User: The target is the saposin B-type domain of pig NK-lysin: LGLICESCRKIIQKLEDMVGPQPNEDTVTQAASRVCDKMKILRGVCKKIMRTFLRRISKDILTGKKPQAICVDIKICKEKT

The starting antibody Fv, with VH and VL each numbered sequentially, is: VH: EVQLVQSGAEVKKPGESLKISCKGSGYSFTSYWIGWVRQMPGKGLEWMGIINPRDSDARYSPSFQGQVTISADKSITTAYLQWSSLKASDTAMYYCAREGQFKPPEEDNLWGQGTLVTVSS VL: DIVMTQTPLSSPVTLGQPASISCRSSQSLQVFNGDSLLSWLQQRPGQPPRLLIYEASNRASGVPDRFSGSGAGTDFTLKISRVEAEDVGVYYCMQDYTELHTFGGGTKVEIK

Co-folded model of the target and the binder:
Amino acid sequence: LGLICESCRKIIQKLEDMVGPQPNEDTVTQAASRVCDKMKILRGVCKKIMRTFLRRISKDILTGKKPQAICVDIKICKEKT
Amino acid sequence: EVQLVQSGAEVKKPGESLKISCKGSGYSFTSYWIGWVRQMPGKGLEWMGIINPRDSDARYSPSFQGQVTISADKSITTAYLQWSSLKASDTAMYYCAREGQFKPPEEDNLWGQGTLVTVSS
Amino acid sequence: DIVMTQTPLSSPVTLGQPASISCRSSQSLQVFNGDSLLSWLQQRPGQPPRLLIYEASNRASGVPDRFSGSGAGTDFTLKISRVEAEDVGVYYCMQDYTELHTFGGGTKVEIK
């Protein structure tokens, strides 16, 4: 789970970088359709995460959550403490 | 109909160049990666590399890096596998296969019919 | 570079009897929820490969239920409960974990 959790954070961080500072549903959808192309060794994991959780990830991005919180929400990472 | 159609069989001599093709039809060509797989006579499958036709980002398995060129022309929905100088050891069946980004793996279950390349003196 | 090792190399089987094929990966293919990114492909004589099983245990559309996949992490099994004549061919495991897939060496299933 630690390696997959780290992968999740990297993928979400990349997605948020692609969306920019003022996300909307259209920009999140467009970024999500391309984010796994940007992953090298993580591409398979990225495809599985996005296929499984895109709807929740999009909702969390639009509410301003950061990669750790999003990855906790989709239960790939655990909360610290 | 969603399909990948490959160019016909080739008989070549060592040292000749060759470019074989894989034409996708019936789907959004730039939405999927195209991969190339080699099968030497009587042997198993070997993944050679993949290309994203949208931006021509090609990526190669280590044993094929520098040995072949993978390219695409999205205007005619076609991917290519190319040798500058063929060797007898390039004799094999070559398949193309489609891969998606978000799609379930069963949408990645689209293969061309194969192109037999024979390289002999 | 994820190495995939298949056994046996050849599996001659009496018609109607079961067959079992093993695949081992050099590193874990497991992601979240216990899912593993492992596919099984069938190649009938003279045909391109086709997908049988994805994510270790899910049958692809149109694949008969006599095919089943199991395993997780590094050890995987494909079973054919009752081999039929049309099941003759070579079976490959393939990892889907990295961008550049790797195949097992293949297992030839034939009727004896």

All structures and binding effects here are computed, not measured.

The first design is VL F32L. F32 rests against target K48, I49, T52, F53 and I76. With this swap, does the binder hold on any differently?

Expert: Yes, its predicted hold is weaker, so the starting design stays the parent. No reliable pose emerges, but leucine may be too small to cover this largely hydrophobic patch.

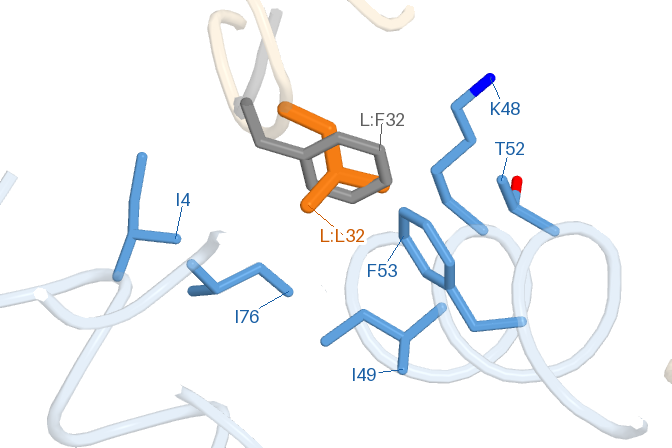
VL F32L is shown with target I4, K48, I49, T52, F53 and I76 (old side chain gray, new orange, target blue). Here and below, any dashes link polar atoms that lie close in one sampled model; the text goes by what most predictions agree on, which may be fewer bonds.

User: VL V31 touches target V45. Does V31M strengthen or weaken the complex?

Expert: It greatly weakens the predicted complex, so valine stays. The pose is uncertain; perhaps the longer methionine cannot fit where a compact side chain meets the target helix.

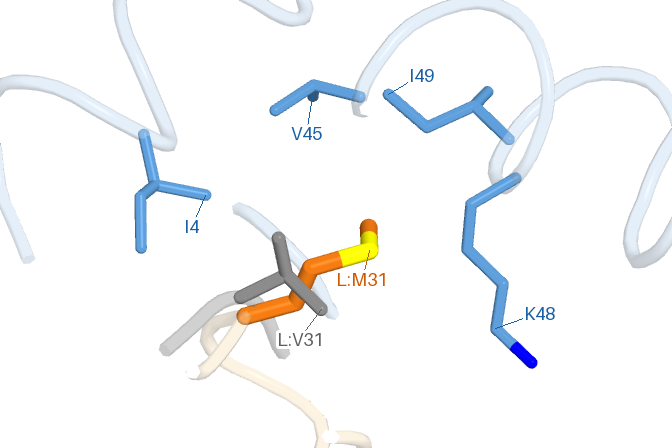
VL V31M appears with target I4, V45, K48 and I49.

User: I'm considering VH F102Y, in CDR-H3, where F102 contacts target A32, S33 and M50. Does it bind better or worse than the parent?

Expert: Predicted binding drops, and the swap is discarded. The binder has no dependable placement, though burying an unpartnered hydroxyl could be the cost.

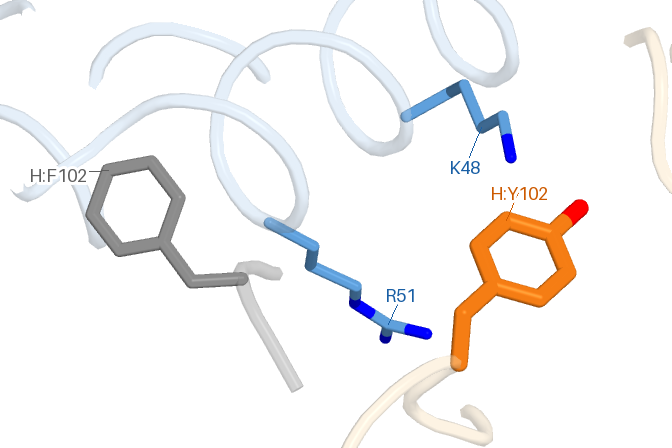
VH F102Y appears with target K48 and R51, the parent overlaid on the new pose.

User: VH K103 only grazes target R51. Does K103Y change the hold?

Expert: Yes, the modelled hold loosens, so lysine stays. With so little contact before and no trustworthy pose after, the cause is unclear.

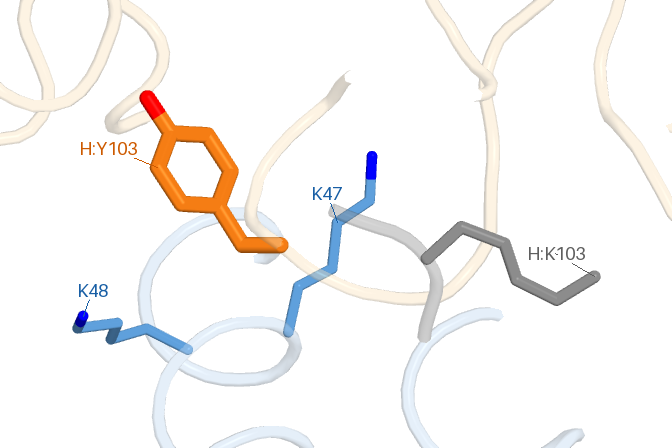
VH K103Y appears with target K47 and K48, the parent overlaid on the new pose.

User: Back to VL F32, on the patch around target I49 and F53. Does F32W strengthen or weaken the complex?

Expert: Neither, in the prediction, and the parent stands. Tryptophan keeps most of the patch, trading target T52 for I4. Given the leucine result, a broad aromatic face seems to be what suits this surface.

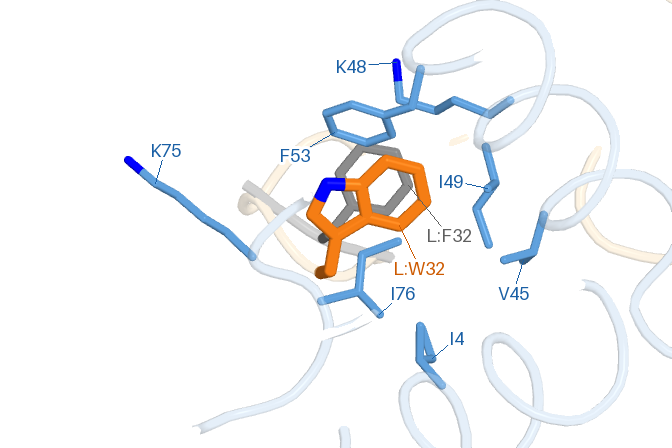
VL F32W appears with target I4, V45, K48, I49, F53, K75 and I76.

User: Next is VH P104N with VL D96T and E99D. P104 brushes target R51, D96 brushes target G44, and VL E99 lies against target K40 and R43. Better or worse?

Expert: Predicted binding is far better, and this becomes the parent. VL D99 forms a salt bridge with target R43, VL T96 still skims G44, and VH N104 has no lasting contact. VH F102 gains target K47 and R51 while losing S33. The salt bridge or altered loop shapes may help, but no swap can be credited alone.

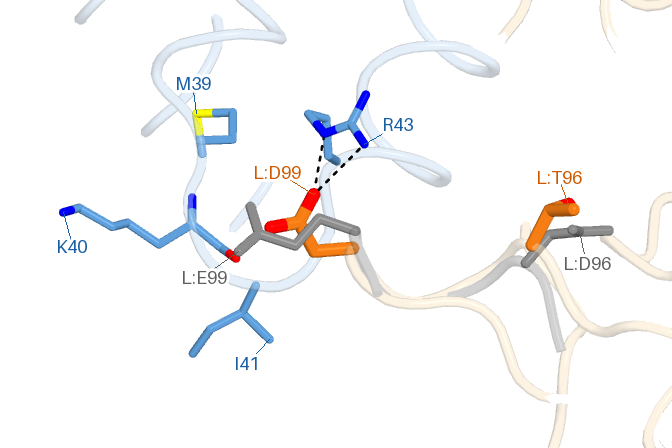
VL E99D and D96T appear with target M39, K40, I41 and R43.

User: What about VH W33Q with VH F102E? W33 hydrogen-bonds to target D37 and leans on D37 and R43; F102 contacts target A32, K47, M50, R51 and L54. Does the hold change?

Expert: Yes, it is predicted to be far weaker, and neither swap is kept. No pose is reliable. Placing a charge beside target M50 and L54 could be costly, but this design cannot separate the two swaps.

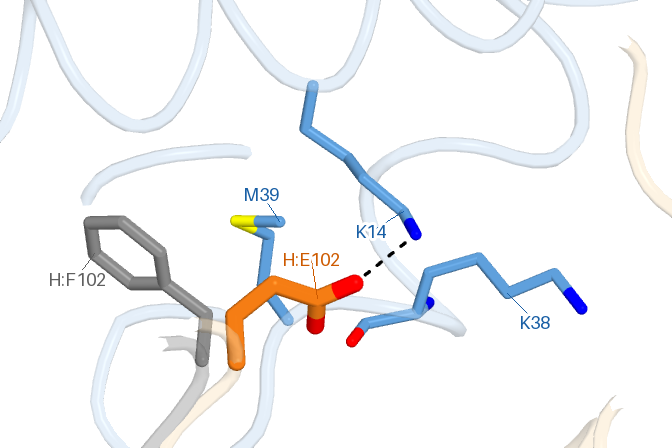
VH F102E appears with target K14, K38 and M39, the parent overlaid on the new pose.

User: Does VH Q101N with VL Q30L strengthen or weaken the complex? Q101 hardly reaches target K47, and Q30 has no consistent contact.

Expert: It strengthens the modelled complex, and both swaps join the parent. VH N101 still only grazes target K47, and VL L30 just reaches target I4. Such faint contacts don't explain the gain.

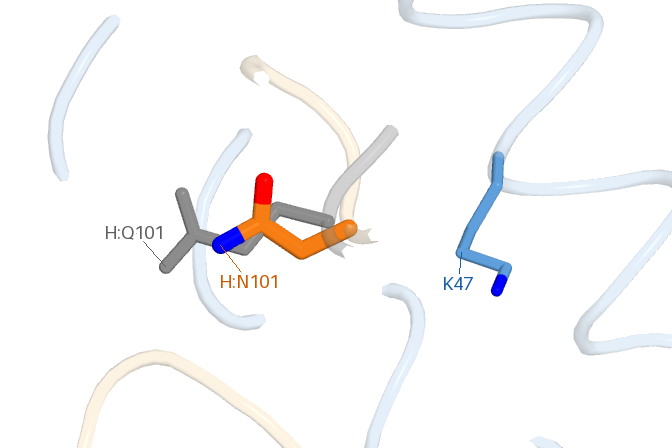
VH Q101N appears with target K47.

User: VH R59 hydrogen-bonds to the target backbone at D37 and M39, near the like charge of target R43. Would R59K bind better or worse?

Expert: Predicted binding is about the same, so arginine stays. Lysine bonds to the backbone of target K40 instead and remains near R43. One long, positive hydrogen-bond donor apparently substitutes for another.

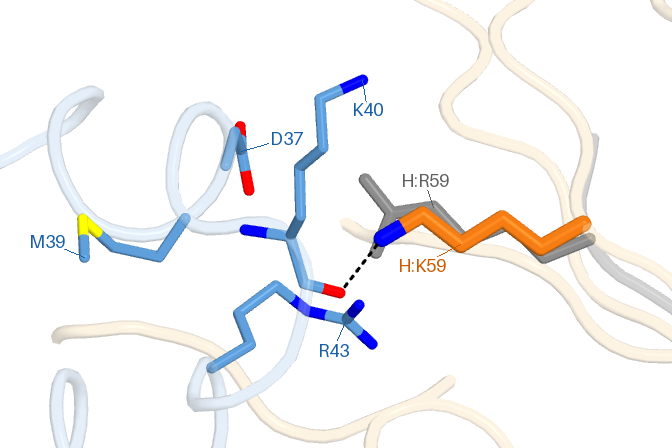
VH R59K appears with target D37, M39, K40 and R43.

User: Take VH F102E with VL D99I. F102 now touches target A32, S33, M50, R51 and L54; D99 touches target K40 and pairs with R43. Any difference in hold?

Expert: The predicted hold is probably weaker, so the parent stays. VH E102 keeps only target S33. VL I99 rests on target R43 and makes a backbone hydrogen bond with I41, but cannot form the salt bridge. Either lost packing or lost charge pairing could be responsible.

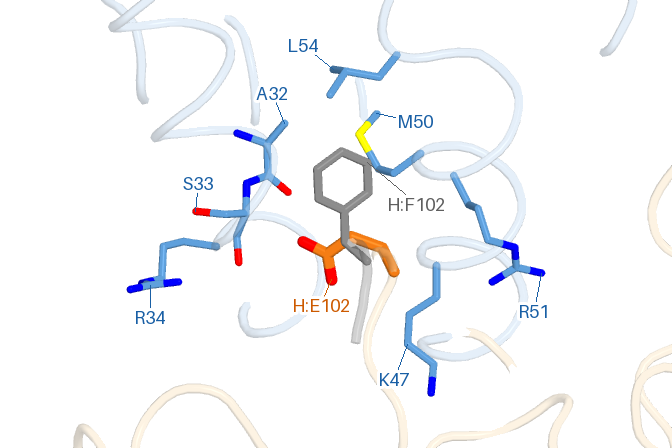
VH F102E appears with target A32, S33, R34, K47, M50, R51 and L54.

User: Does VH P105Y with VL E55Q strengthen or weaken the complex? P105 sits against target R51, and E55 forms salt bridges with target K48 and R51.

Expert: It weakens the computed complex, and both swaps are dropped. VH Y105 still touches target R51 and bonds to its backbone, while VL Q55 hydrogen-bonds to target K48. These neutral bonds may not repay the lost salt bridges, though the loss of proline could also matter.

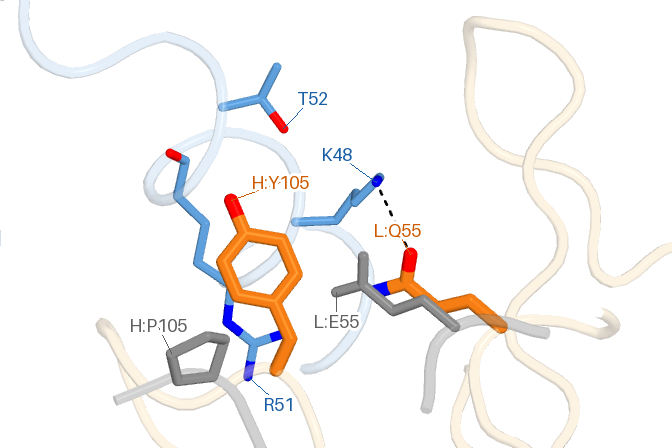
VL E55Q and VH P105Y appear with target K48, R51 and T52.

User: I'm weighing VH R59W, replacing the arginine that bonds to the backbone of target D37 and M39. Better or worse?

Expert: Probably worse, by the prediction, so it isn't kept. Tryptophan lies against target K40 without those bonds, and VH N52 loses its hydrogen bond to target D37. The bulky ring may disturb this polar corner.

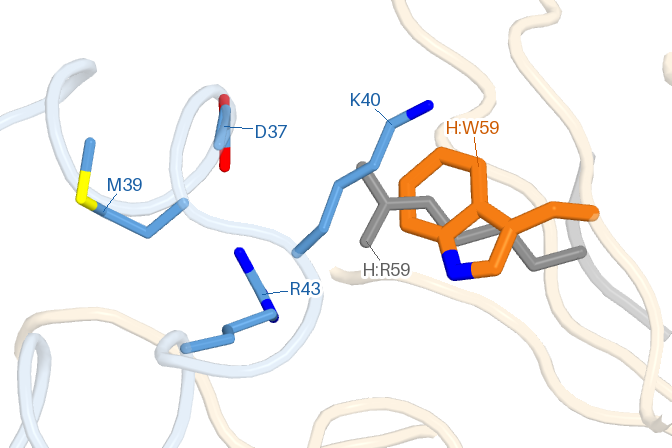
VH R59W appears with target D37, M39, K40 and R43.

User: VL D99 touches target K40 and pairs with R43. If we revert it with D99E, does the hold change?

Expert: Not really; the modelled hold is similar, and aspartate stays. Glutamate touches both residues without the salt bridge, while VH R54 gains one with target D37, possibly compensating. Aspartate alone therefore seems unlikely to explain the earlier three-swap gain.

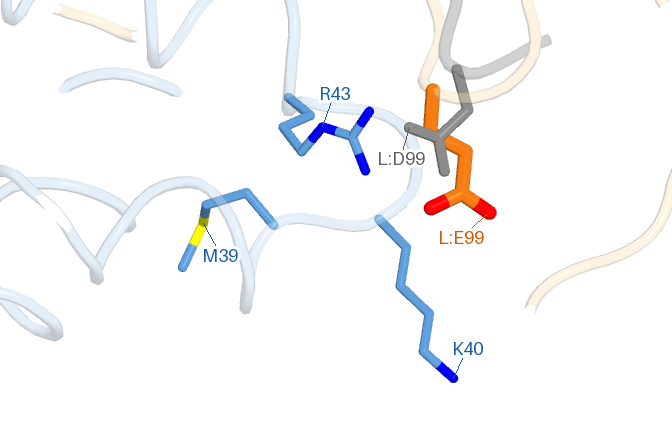
VL D99E appears with target M39, K40 and R43.

User: Does VH R59Y, at that same backbone contact with target D37 and M39, strengthen or weaken the complex?

Expert: It is predicted to weaken it, so arginine remains. Like tryptophan, tyrosine settles against target K40, and the bond from VH N52 to target D37 disappears. This suggests that rigid rings fit here less well than flexible, positive side chains.

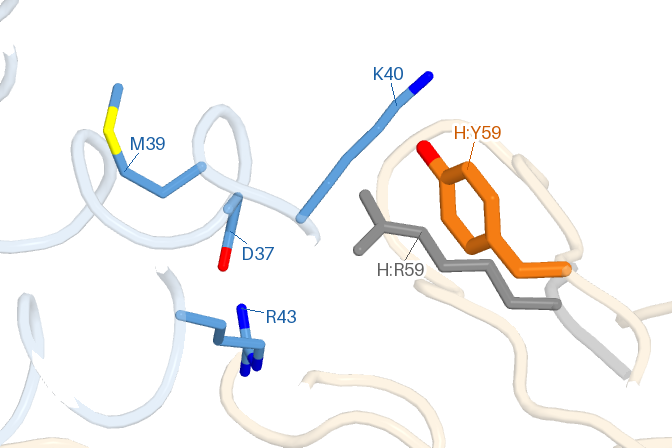
VH R59Y appears with target D37, M39, K40 and R43.

User: Suppose I order VH W33Q alone. W33 bonds to target D37 and lies against D37 and R43. Better or worse than the parent?

Expert: Predicted binding improves, making this the parent. Glutamine keeps the D37 bond and the R43 contact. VH D57 gains a salt bridge with target K40, while VH R59 gives up its backbone bonds and its closeness to target R43. A smaller side chain may let neighboring charges settle more comfortably. This also points to F102E as the likelier liability in their earlier pairing.

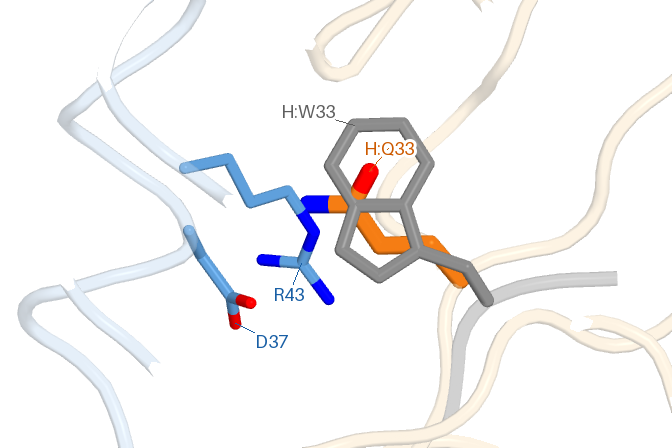
VH W33Q appears with target D37 and R43.

User: VH F102 now contacts target A32, K47, M50, R51 and L54. Does F102I alter the hold?

Expert: Yes, the predicted hold is slightly better, and the swap is kept. Isoleucine touches target K47 and M50, and the backbones of VH N101 and I102 bond to target R51, although the VH D57 salt bridge is lost. The smaller side chain may help the loop backbone approach R51.

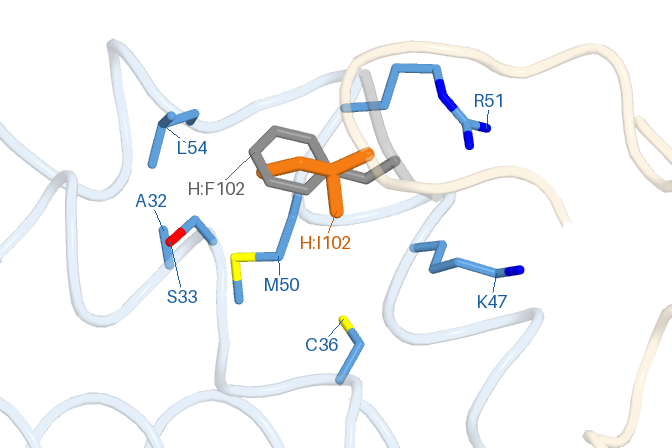
VH F102I appears with target A32, S33, C36, K47, M50, R51 and L54.

User: In this parent, VL D99 touches target K40 and R43 and shares a backbone hydrogen bond with K40. Does D99E strengthen or weaken the complex here?

Expert: It probably weakens the modelled complex, so aspartate stays. Glutamate keeps those contacts, but VH R54 loses its salt bridge with target D37 and VH R59 nears the like charge of target K38, even as VH E107 pairs with target R51. The effect of the extra length seems to depend on its surroundings.

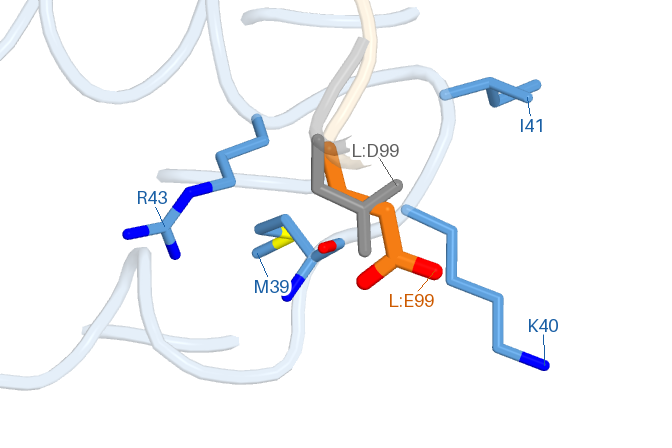
VL D99E appears with target M39, K40, I41 and R43.

User: I'm considering VH I102Q with VL Y97F. I102 touches target K47 and M50, its backbone bonding to R51; Y97 touches target V45 and shares a backbone bond with G44. Better or worse?

Expert: Neither; predicted binding is about the same, and the parent stands. VL F97 keeps both contacts, which need no hydroxyl. VH Q102 shifts to target S33 and C36, bonding to the S33 backbone. Salt bridges from VH D57 to target K40 and VH E107 to target R51 may offset the lost packing.

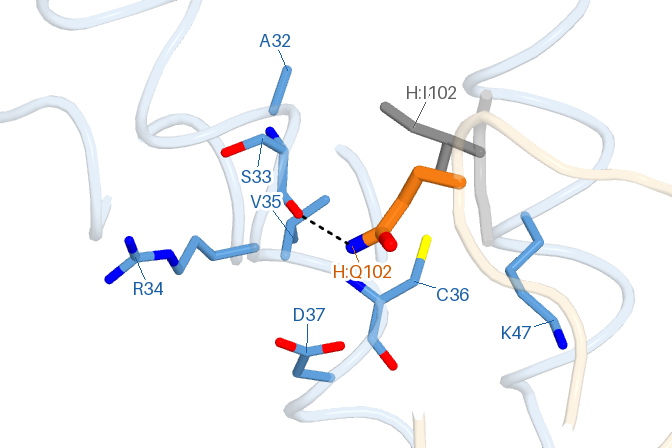
VH I102Q appears with target A32, S33, R34, V35, C36, D37 and K47.

User: Which design comes out best overall?

Expert: The one carrying VH W33Q, Q101N, F102I and P104N with VL Q30L, D96T and E99D. It is predicted to bind far better than the start, with a confidently modelled interface: VH: EVQLVQSGAEVKKPGESLKISCKGSGYSFTSYQIGWVRQMPGKGLEWMGIINPRDSDARYSPSFQGQVTISADKSITTAYLQWSSLKASDTAMYYCAREGNIKNPEEDNLWGQGTLVTVSS VL: DIVMTQTPLSSPVTLGQPASISCRSSQSLLVFNGDSLLSWLQQRPGQPPRLLIYEASNRASGVPDRFSGSGAGTDFTLKISRVEAEDVGVYYCMQTYTDLHTFGGGTKVEIK

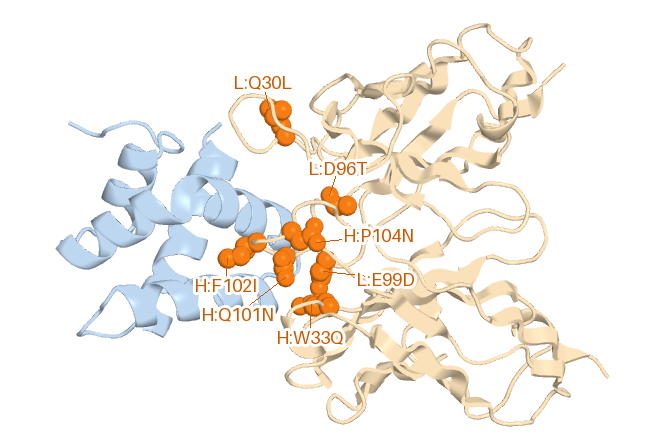
The final complex shows the target in pale blue, the binder in pale orange and the changed side chains as orange spheres.

User: What does this target want from a binder?

Expert: The predictions favor acidic side chains facing its many positive charges. VH E99 pairs with target R43 and K47, VH E107 with K47, VH D55 with K38, VL D35 with K48, and VL E55 with K48 and R51. VH R54 meets the target's acidic D37, and the CDR-H3 backbone bonds to target K47 and R51.

For packing, they favor an aromatic ring at VL 32 over target I49, F53 and I76, with compact valine at VL 31 against target V45. Glutamine is preferred to tryptophan at VH 33, and arginine or lysine suits VH 59. Isoleucine has a slight edge over phenylalanine at VH 102, though glutamine is tolerated alongside VL Y97F. At VL 99, aspartate matches or probably beats glutamate, depending on the parent.

The predictions argue against leucine at VL 32, methionine at VL 31, aromatics at VH 59, and tyrosine at VH 102 or 103. Glutamate at VH 102, tyrosine at VH 105 and removing the charge at VL 55 or 99 also look unfavorable, but that evidence comes only from combined swaps.